Interviewer: Much of this site is hydrocarbon and exposed backbone, with acidic side chains at its edges. How does a binder cover such a surface while satisfying its polar groups? The target is a putative quinol monooxygenase from Alphaproteobacteria.

Target sequence: MNANGENAGECEICLVARLVPKTGQAAALADAVLSIVDDVLQEDGCIAYIPHVAKGGTGGTGATGEVIMYEVWANQATLDAHAAGPNLGRLVIRFDELLAEPLQLEVLQRIG

Starting 69-residue minibinder: SLSELERFYEEMQKIMEKYGLSDSFQKVFTRAYDFLYEEVEKNPKLLKVAIDYLRFFVSTLIERAKENQ

Computed backbone of the complex, before any changes:
């Protein structure tokens, strides 16, 4: 990013997405996420798309069964295309069925 | 109904114009809208989740636009 604040959005984007399942939907949520992973990995600019299930416990922030996505995208434009695209769209249309609360995102700055 | 989704889209377009979002932001939002419009057309029960997601999407775009002001 240059000092003007007007770059092409060419910085790599690292983020964590947290998906909280409705009661009784943890397995269905995990399956739904897994069903799109291979397709998302083929999207332009997808560097990492790695699902995790939160184990909870000491030091953890998620409850058991929550899905935590670690994602790396080449730039903001490719992340935006993913967010608007059909692969994530297949999951989005099931959010009301699967999620207890809205999707939570945390953008990260890599330090190593 | 689809007319409800169409009115929502028009409202979001006015909001994006008010915040001066670039053409590229508006195009990517429209891409999300077009996908969800087709899904709601096939299954009207999806109206709420489509609106909820599009509102979430617009909010992320607007927050980034505020950083450039």

Designer: Every structure and binding effect here is computed, not measured in a laboratory. The binder's second and third helices lie against a mostly helical patch spanning target Gln76 to Asp96, and also reach the target's loop residue Leu103 and strand residue Leu105.

Interviewer: Does Leu46Glu+Tyr53Trp, in the binder's third helix, compromise recognition of the target?

Designer: Yes, predicted recognition suffers badly. Trp53 keeps the tyrosine's hydrogen bond to the backbone of target Ala83 and spreads onto Leu88 and Leu103, but binder Val49 loses target Phe95, and binder Phe56 loses Leu103. Glu46 puts a charge against the target's nonpolar Ile93. Either crowding or that charge could be responsible.

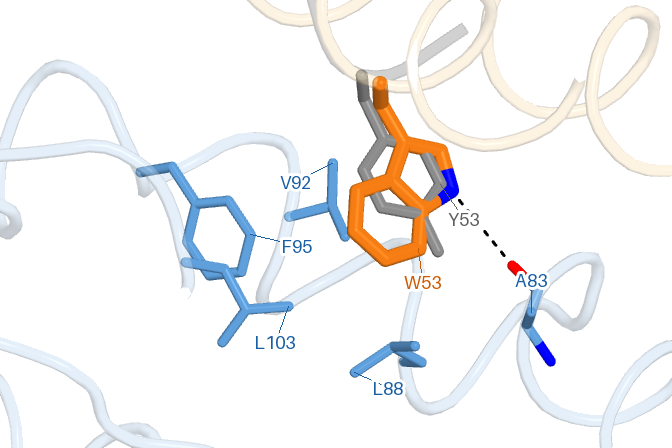
Tyr53Trp near target Ala83, Leu88, Val92, Phe95 and Leu103, with the old side chain gray, the new one orange and target residues blue. Each close-up shows one of several predicted models, with close polar atoms joined by dashes; the text goes by what most predictions agree on, which may be fewer bonds.

Interviewer: I need a binder at least as good as the running best. Does Val49Met+Tyr53Phe clear that bar?

Designer: No, it is predicted to fall far short. Phe53 still meets target Val92 and Phe95, but has no hydroxyl to bond with Ala83. Met49 shifts from target Phe95 and Asp96 to Val92 and Ile93. The missing bond is a plausible cause, though the edits aren't separated.

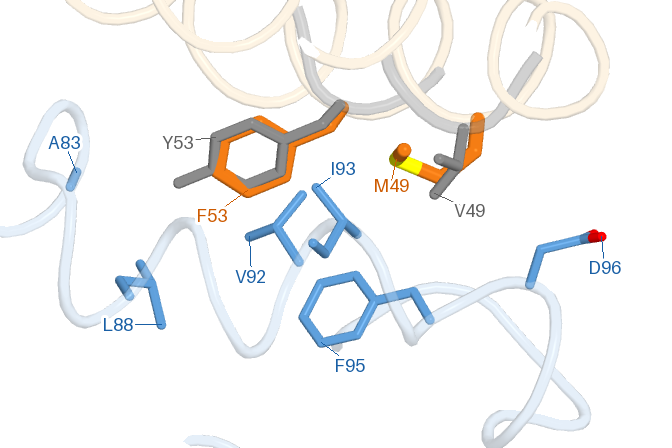
Val49Met+Tyr53Phe near target Ala83, Val92, Ile93, Phe95 and Asp96.

Interviewer: Should Phe56Trp be considered a gain-of-binding variant?

Designer: No, the predicted effect is neutral. Both rings rest against target Leu103 and Leu105, so the larger one seems to fit without adding anything.

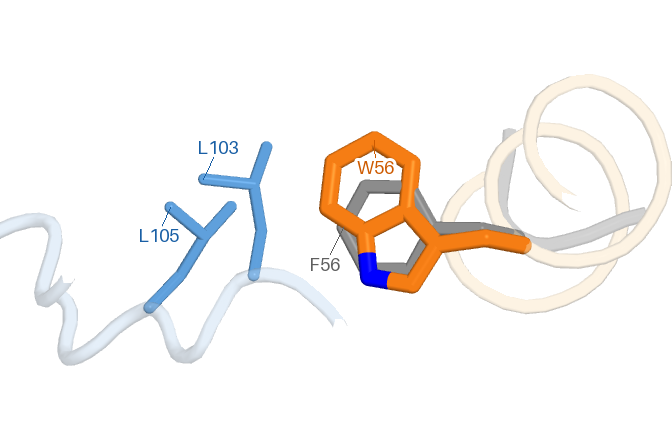
Phe56Trp beside target Leu103 and Leu105.

Interviewer: Does Phe56Pro weaken or strengthen binding?

Designer: It greatly weakens modelled binding. Contact with both target leucines disappears, binder Val49 trades target Phe95 for Val92, and binder Arg64 loses its hydrogen bond to target Gln76. Proline lacks a backbone NH and probably distorts the third helix.

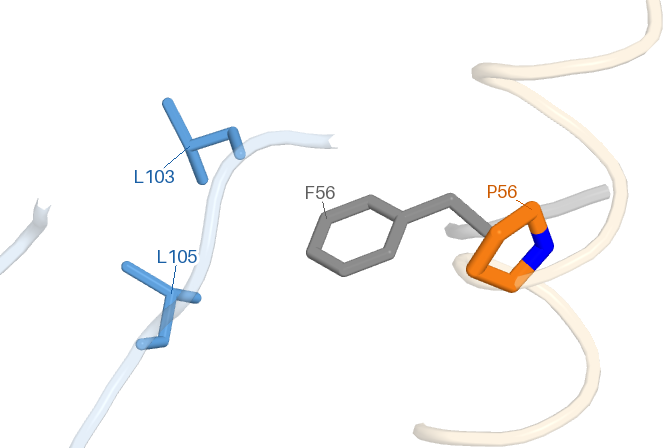
Phe56Pro with target Leu103 and Leu105.

Interviewer: Is binding diminished in the Phe56Leu+Phe57Met variant?

Designer: No, predicted binding is essentially undiminished. Leu56 keeps target Leu103 while letting go of Leu105, and Met57 covers target Ala83 and Ala84 as the ring did. Apparently neither position has to be aromatic.

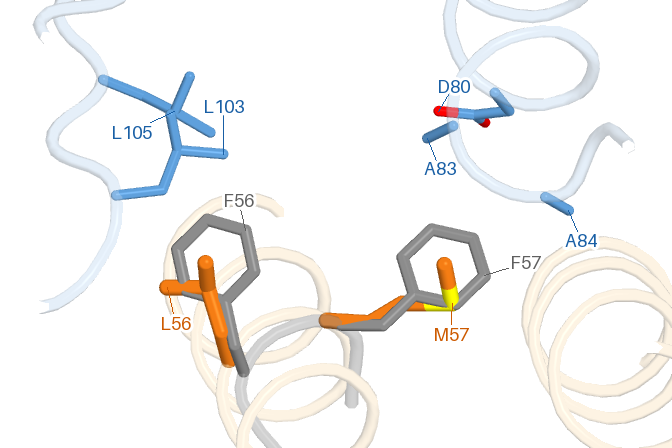
Phe56Leu+Phe57Met near target Ala83, Ala84, Leu103 and Leu105.

Interviewer: Does Phe35Leu+Phe56Ile give better affinity than the running best has?

Designer: No, much poorer predicted affinity. Phe35, in the binder's second helix, ordinarily covers target Pro86 and Gly89, while Phe56 meets the leucines. This variant has no reliable modelled placement, so I can't divide the blame.

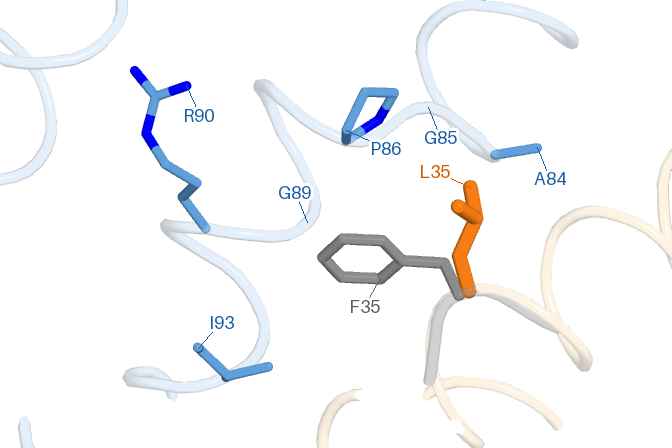
Phe35Leu, with the variant laid onto the earlier design's pose, near target Pro86, Gly89 and Ile93.

Interviewer: Does Gln13Lys+Leu36Tyr compromise recognition?

Designer: No, predicted recognition improves, and this becomes the running best. Binder Leu36 only grazes target Val92 and Ile93, whereas Tyr36 settles against both and reaches Gly89. Binder Val49 also gains Val92, while Tyr53 gives up Phe95. Position 13, in the first helix, makes no lasting target contact either way. The tyrosine's fuller coverage is the likelier explanation, but this step doesn't isolate it.

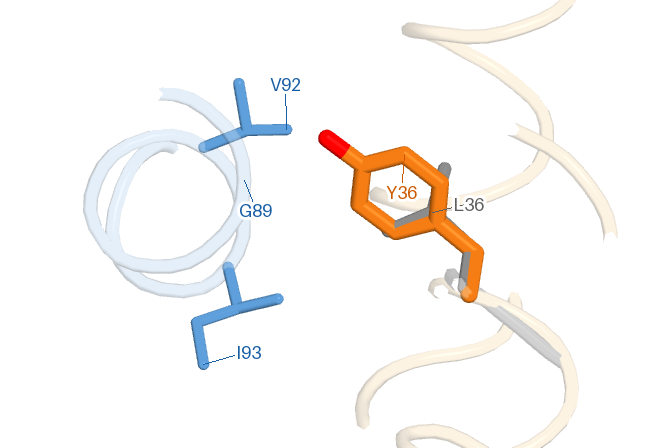
Leu36Tyr beside target Gly89, Val92 and Ile93.

Interviewer: Does Phe25Arg+Phe57Leu clear the bar set by that new running best?

Designer: Yes, it roughly matches it in the predictions, but isn't adopted. Arg25, in the second helix, only brushes target Asp80, as phenylalanine does, with no salt bridge. Leu57 has a lighter hold on target Ala83 and Ala84, which appears tolerable.

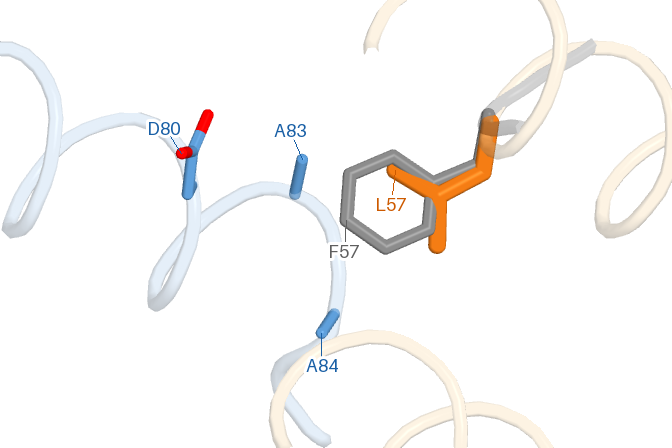
Phe57Leu near target Asp80, Ala83 and Ala84.

Interviewer: Is Ser1Gly a gain-of-binding variant?

Designer: No, computed binding is about the same. Neither residue engages the target from this loop at the binder's tip.

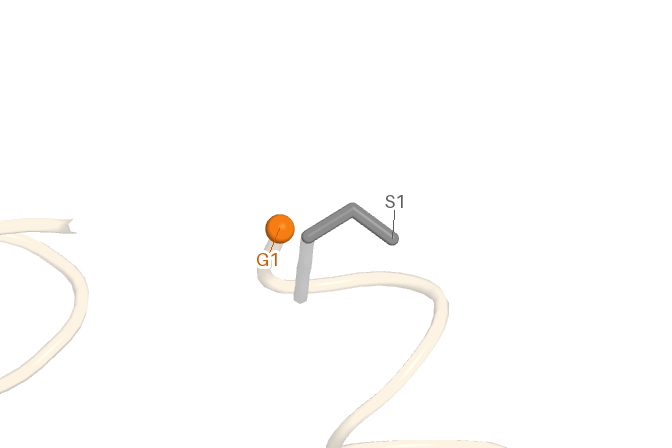
Ser1Gly, with no target residue close enough to draw.

Interviewer: Does Ala32Phe+Tyr53Ser weaken or strengthen binding?

Designer: It sharply weakens predicted binding, leaving no dependable bound arrangement. Binder Ala32 normally sits against target Ala84, where a ring may not fit. Serine is probably too short to replace Tyr53's bond to Ala83 or its contact with Val92. Either edit could suffice.

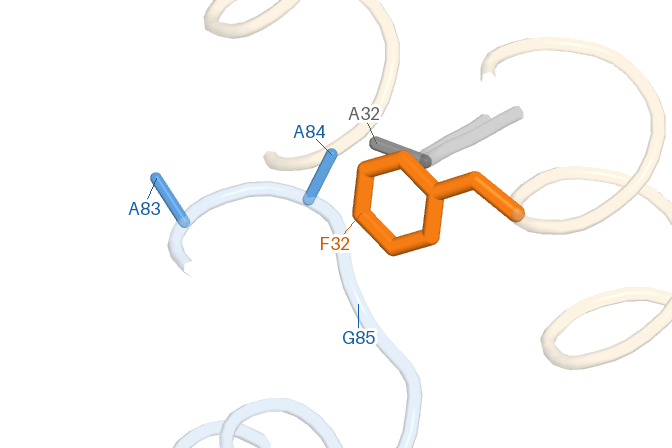
Ala32Phe near target Ala83, Ala84 and Gly85.

Interviewer: Is binding diminished with Arg64Gln?

Designer: No, it holds about level in the model. Glutamine still lies against target Gln76, and replaces the salt bridge to Asp80 with a hydrogen bond. A neutral polar partner seems adequate at this end of the third helix.

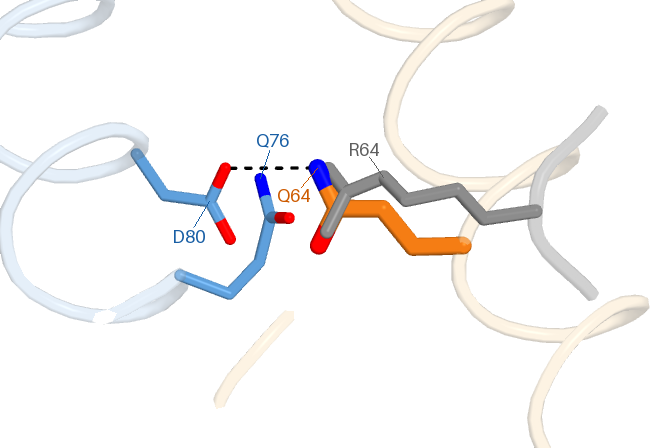
Arg64Gln beside target Gln76 and Asp80.

Interviewer: Does Tyr53Leu give better affinity than the running best?

Designer: No, expected affinity is far poorer, and the binder can't be placed with confidence. This single edit shows that hydrophobicity alone isn't enough here. Tyrosine both leans on target Val92 and bonds to the Ala83 backbone, and leucine has neither its reach nor its hydroxyl.

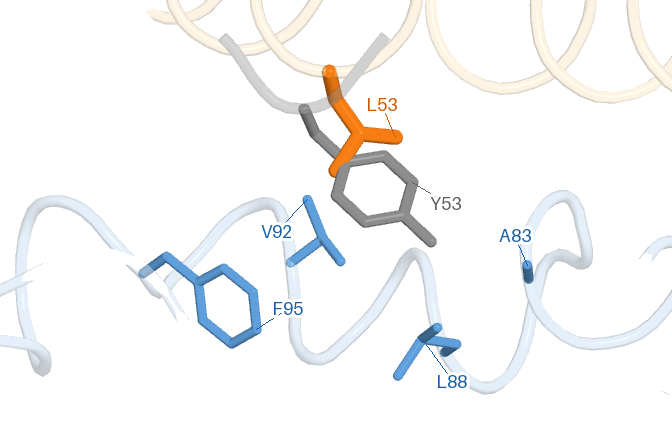
Tyr53Leu near target Ala83, Leu88, Val92 and Phe95.

Interviewer: Does Phe57Asn compromise recognition?

Designer: Yes, severely, by prediction. Asparagine loses target Ala84 and hardly reaches Ala83, and binder Phe56 slips off Leu103. Binder Tyr53 regains Phe95 and binder Asp52 no longer sits near the like-charged target Asp96, but these don't compensate. Since methionine and leucine are tolerated, I infer that the alanines need a nonpolar cover.

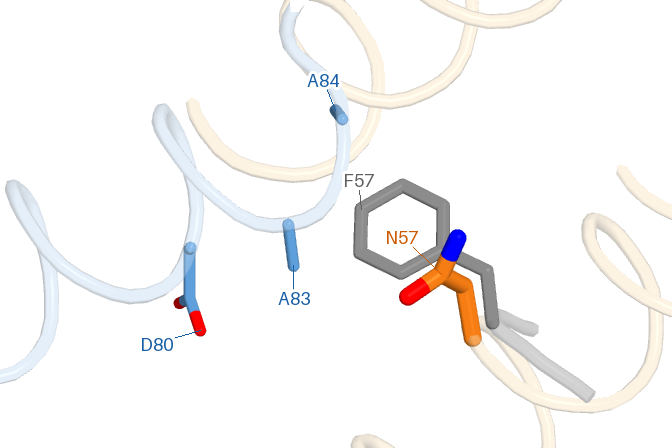
Phe57Asn near target Asp80, Ala83 and Ala84.

Interviewer: I still need to equal the running best. Does Lys45Arg manage that?

Designer: Yes, it is predicted to be about level. The edit keeps a positive charge in the third helix, and neither side chain stays in contact with the target.

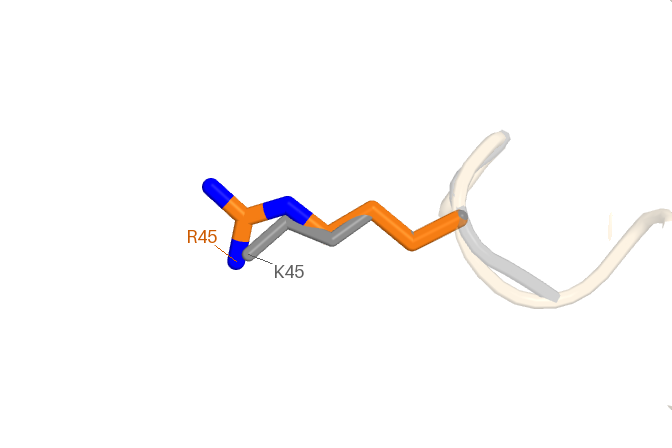
Lys45Arg, with no target residue near enough to show.

Interviewer: Should Phe35Leu on its own be considered a gain-of-binding variant?

Designer: No, it loses heavily in predicted binding and has no trustworthy docked position. A flat ring probably suits target Pro86 and Gly89, since glycine leaves the backbone exposed, and branched leucine may cover them poorly. This edit could account for the earlier loss with Phe35Leu+Phe56Ile, leaving the isoleucine's effect unknown.

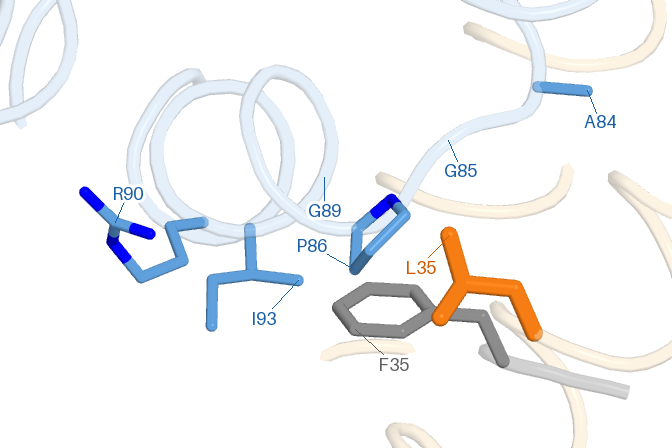
Phe35Leu near target Pro86, Gly89, Arg90 and Ile93.

Interviewer: Does Ala32Trp weaken or strengthen binding?

Designer: It weakens computed binding greatly, and no convincing complex emerges. Alanine's methyl meets target Ala84, suggesting that the helices pass too close for an indole. That also fits the result with phenylalanine here.

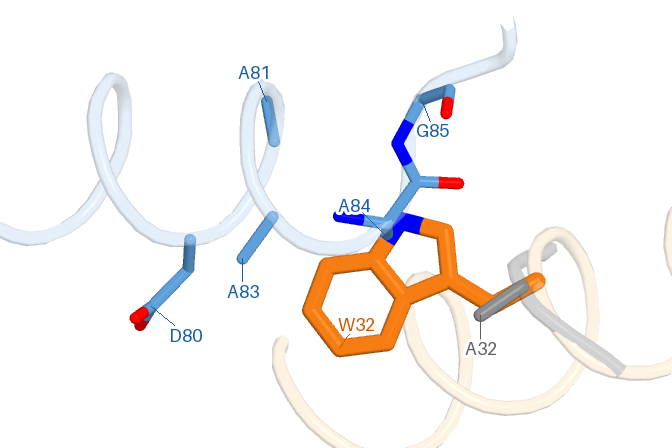
Ala32Trp, with the variant laid onto the earlier design's pose, near target Asp80, Ala81, Ala83, Ala84 and Gly85.

Interviewer: Is binding diminished in the Tyr53Leu+Phe56Tyr variant?

Designer: Yes, predicted binding is much diminished, and the placement is too uncertain to read contacts from. Tyr53Leu already does this alone, so I can only say that tyrosine in place of the ring facing target Leu103 and Leu105 offers no rescue.

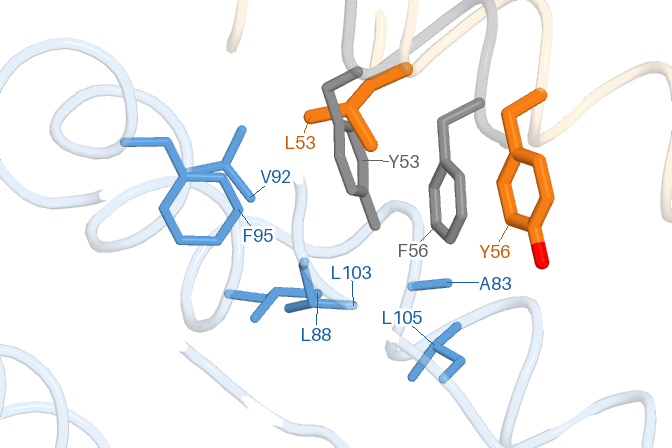
Tyr53Leu+Phe56Tyr near target Ala83, Val92, Phe95, Leu103 and Leu105.

Interviewer: Does Phe25Glu give better affinity than the running best?

Designer: Yes, better predicted affinity, and it is carried forward as the running best. Phenylalanine only skims target Asp80, and glutamate makes no persistent target contact at all. The contacts don't explain the gain.

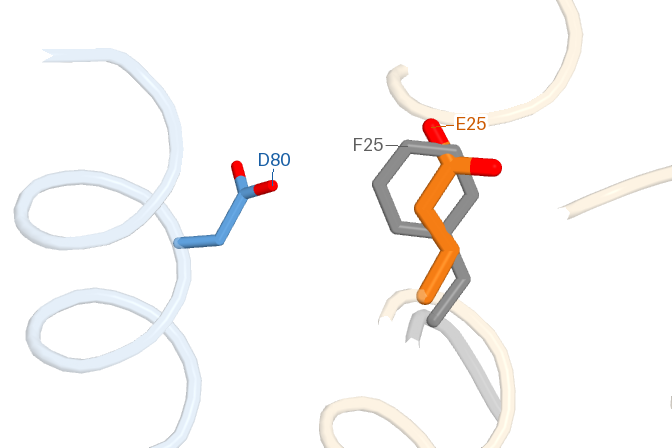
Phe25Glu with target Asp80.

Interviewer: Does Asp34Asn+Val58Leu compromise recognition?

Designer: No, modelled recognition is practically unaffected, and the running best stands. These positions, in the binder's second and third helices, don't engage the target before or after.

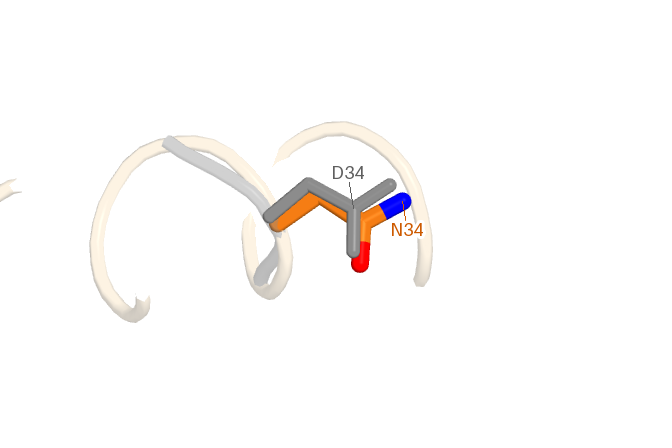
Asp34Asn, with no target residue within drawing distance.

Interviewer: Which design comes out best overall?

Designer: The one carrying Gln13Lys+Phe25Glu+Leu36Tyr. It is predicted to bind far better than the start, with a confidently modelled interface.

Final sequence: SLSELERFYEEMKKIMEKYGLSDSEQKVFTRAYDFYYEEVEKNPKLLKVAIDYLRFFVSTLIERAKENQ

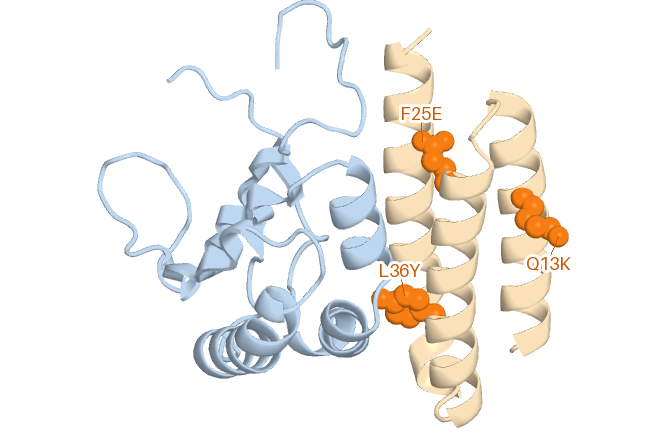
The whole final complex, with the target pale blue, the binder pale orange and side chains that differ from the start as orange spheres.

Interviewer: What does this target want from a binder?

Designer: The predictions favor close nonpolar coverage with a well-placed hydrogen bond. On the binder, keep Tyr53 for the target's Ala83 backbone and Val92, Phe35 over Pro86 and Gly89, and a small residue like Ala32 opposite Ala84. Tyr36 appears to extend the cover across Gly89, Val92 and Ile93, beside binder Leu46 and Val49, though none of those three is varied alone.

Binder positions 56 and 57 accept several sizeable hydrophobic side chains, facing the target's leucines and alanines respectively. Position 64 can meet target Asp80 with arginine or glutamine, and glutamate is favored at 25 for reasons that remain unclear. The predictions argue against bulk at 32, leucine at 35 or 53, proline at 56 and a short polar side chain at 57.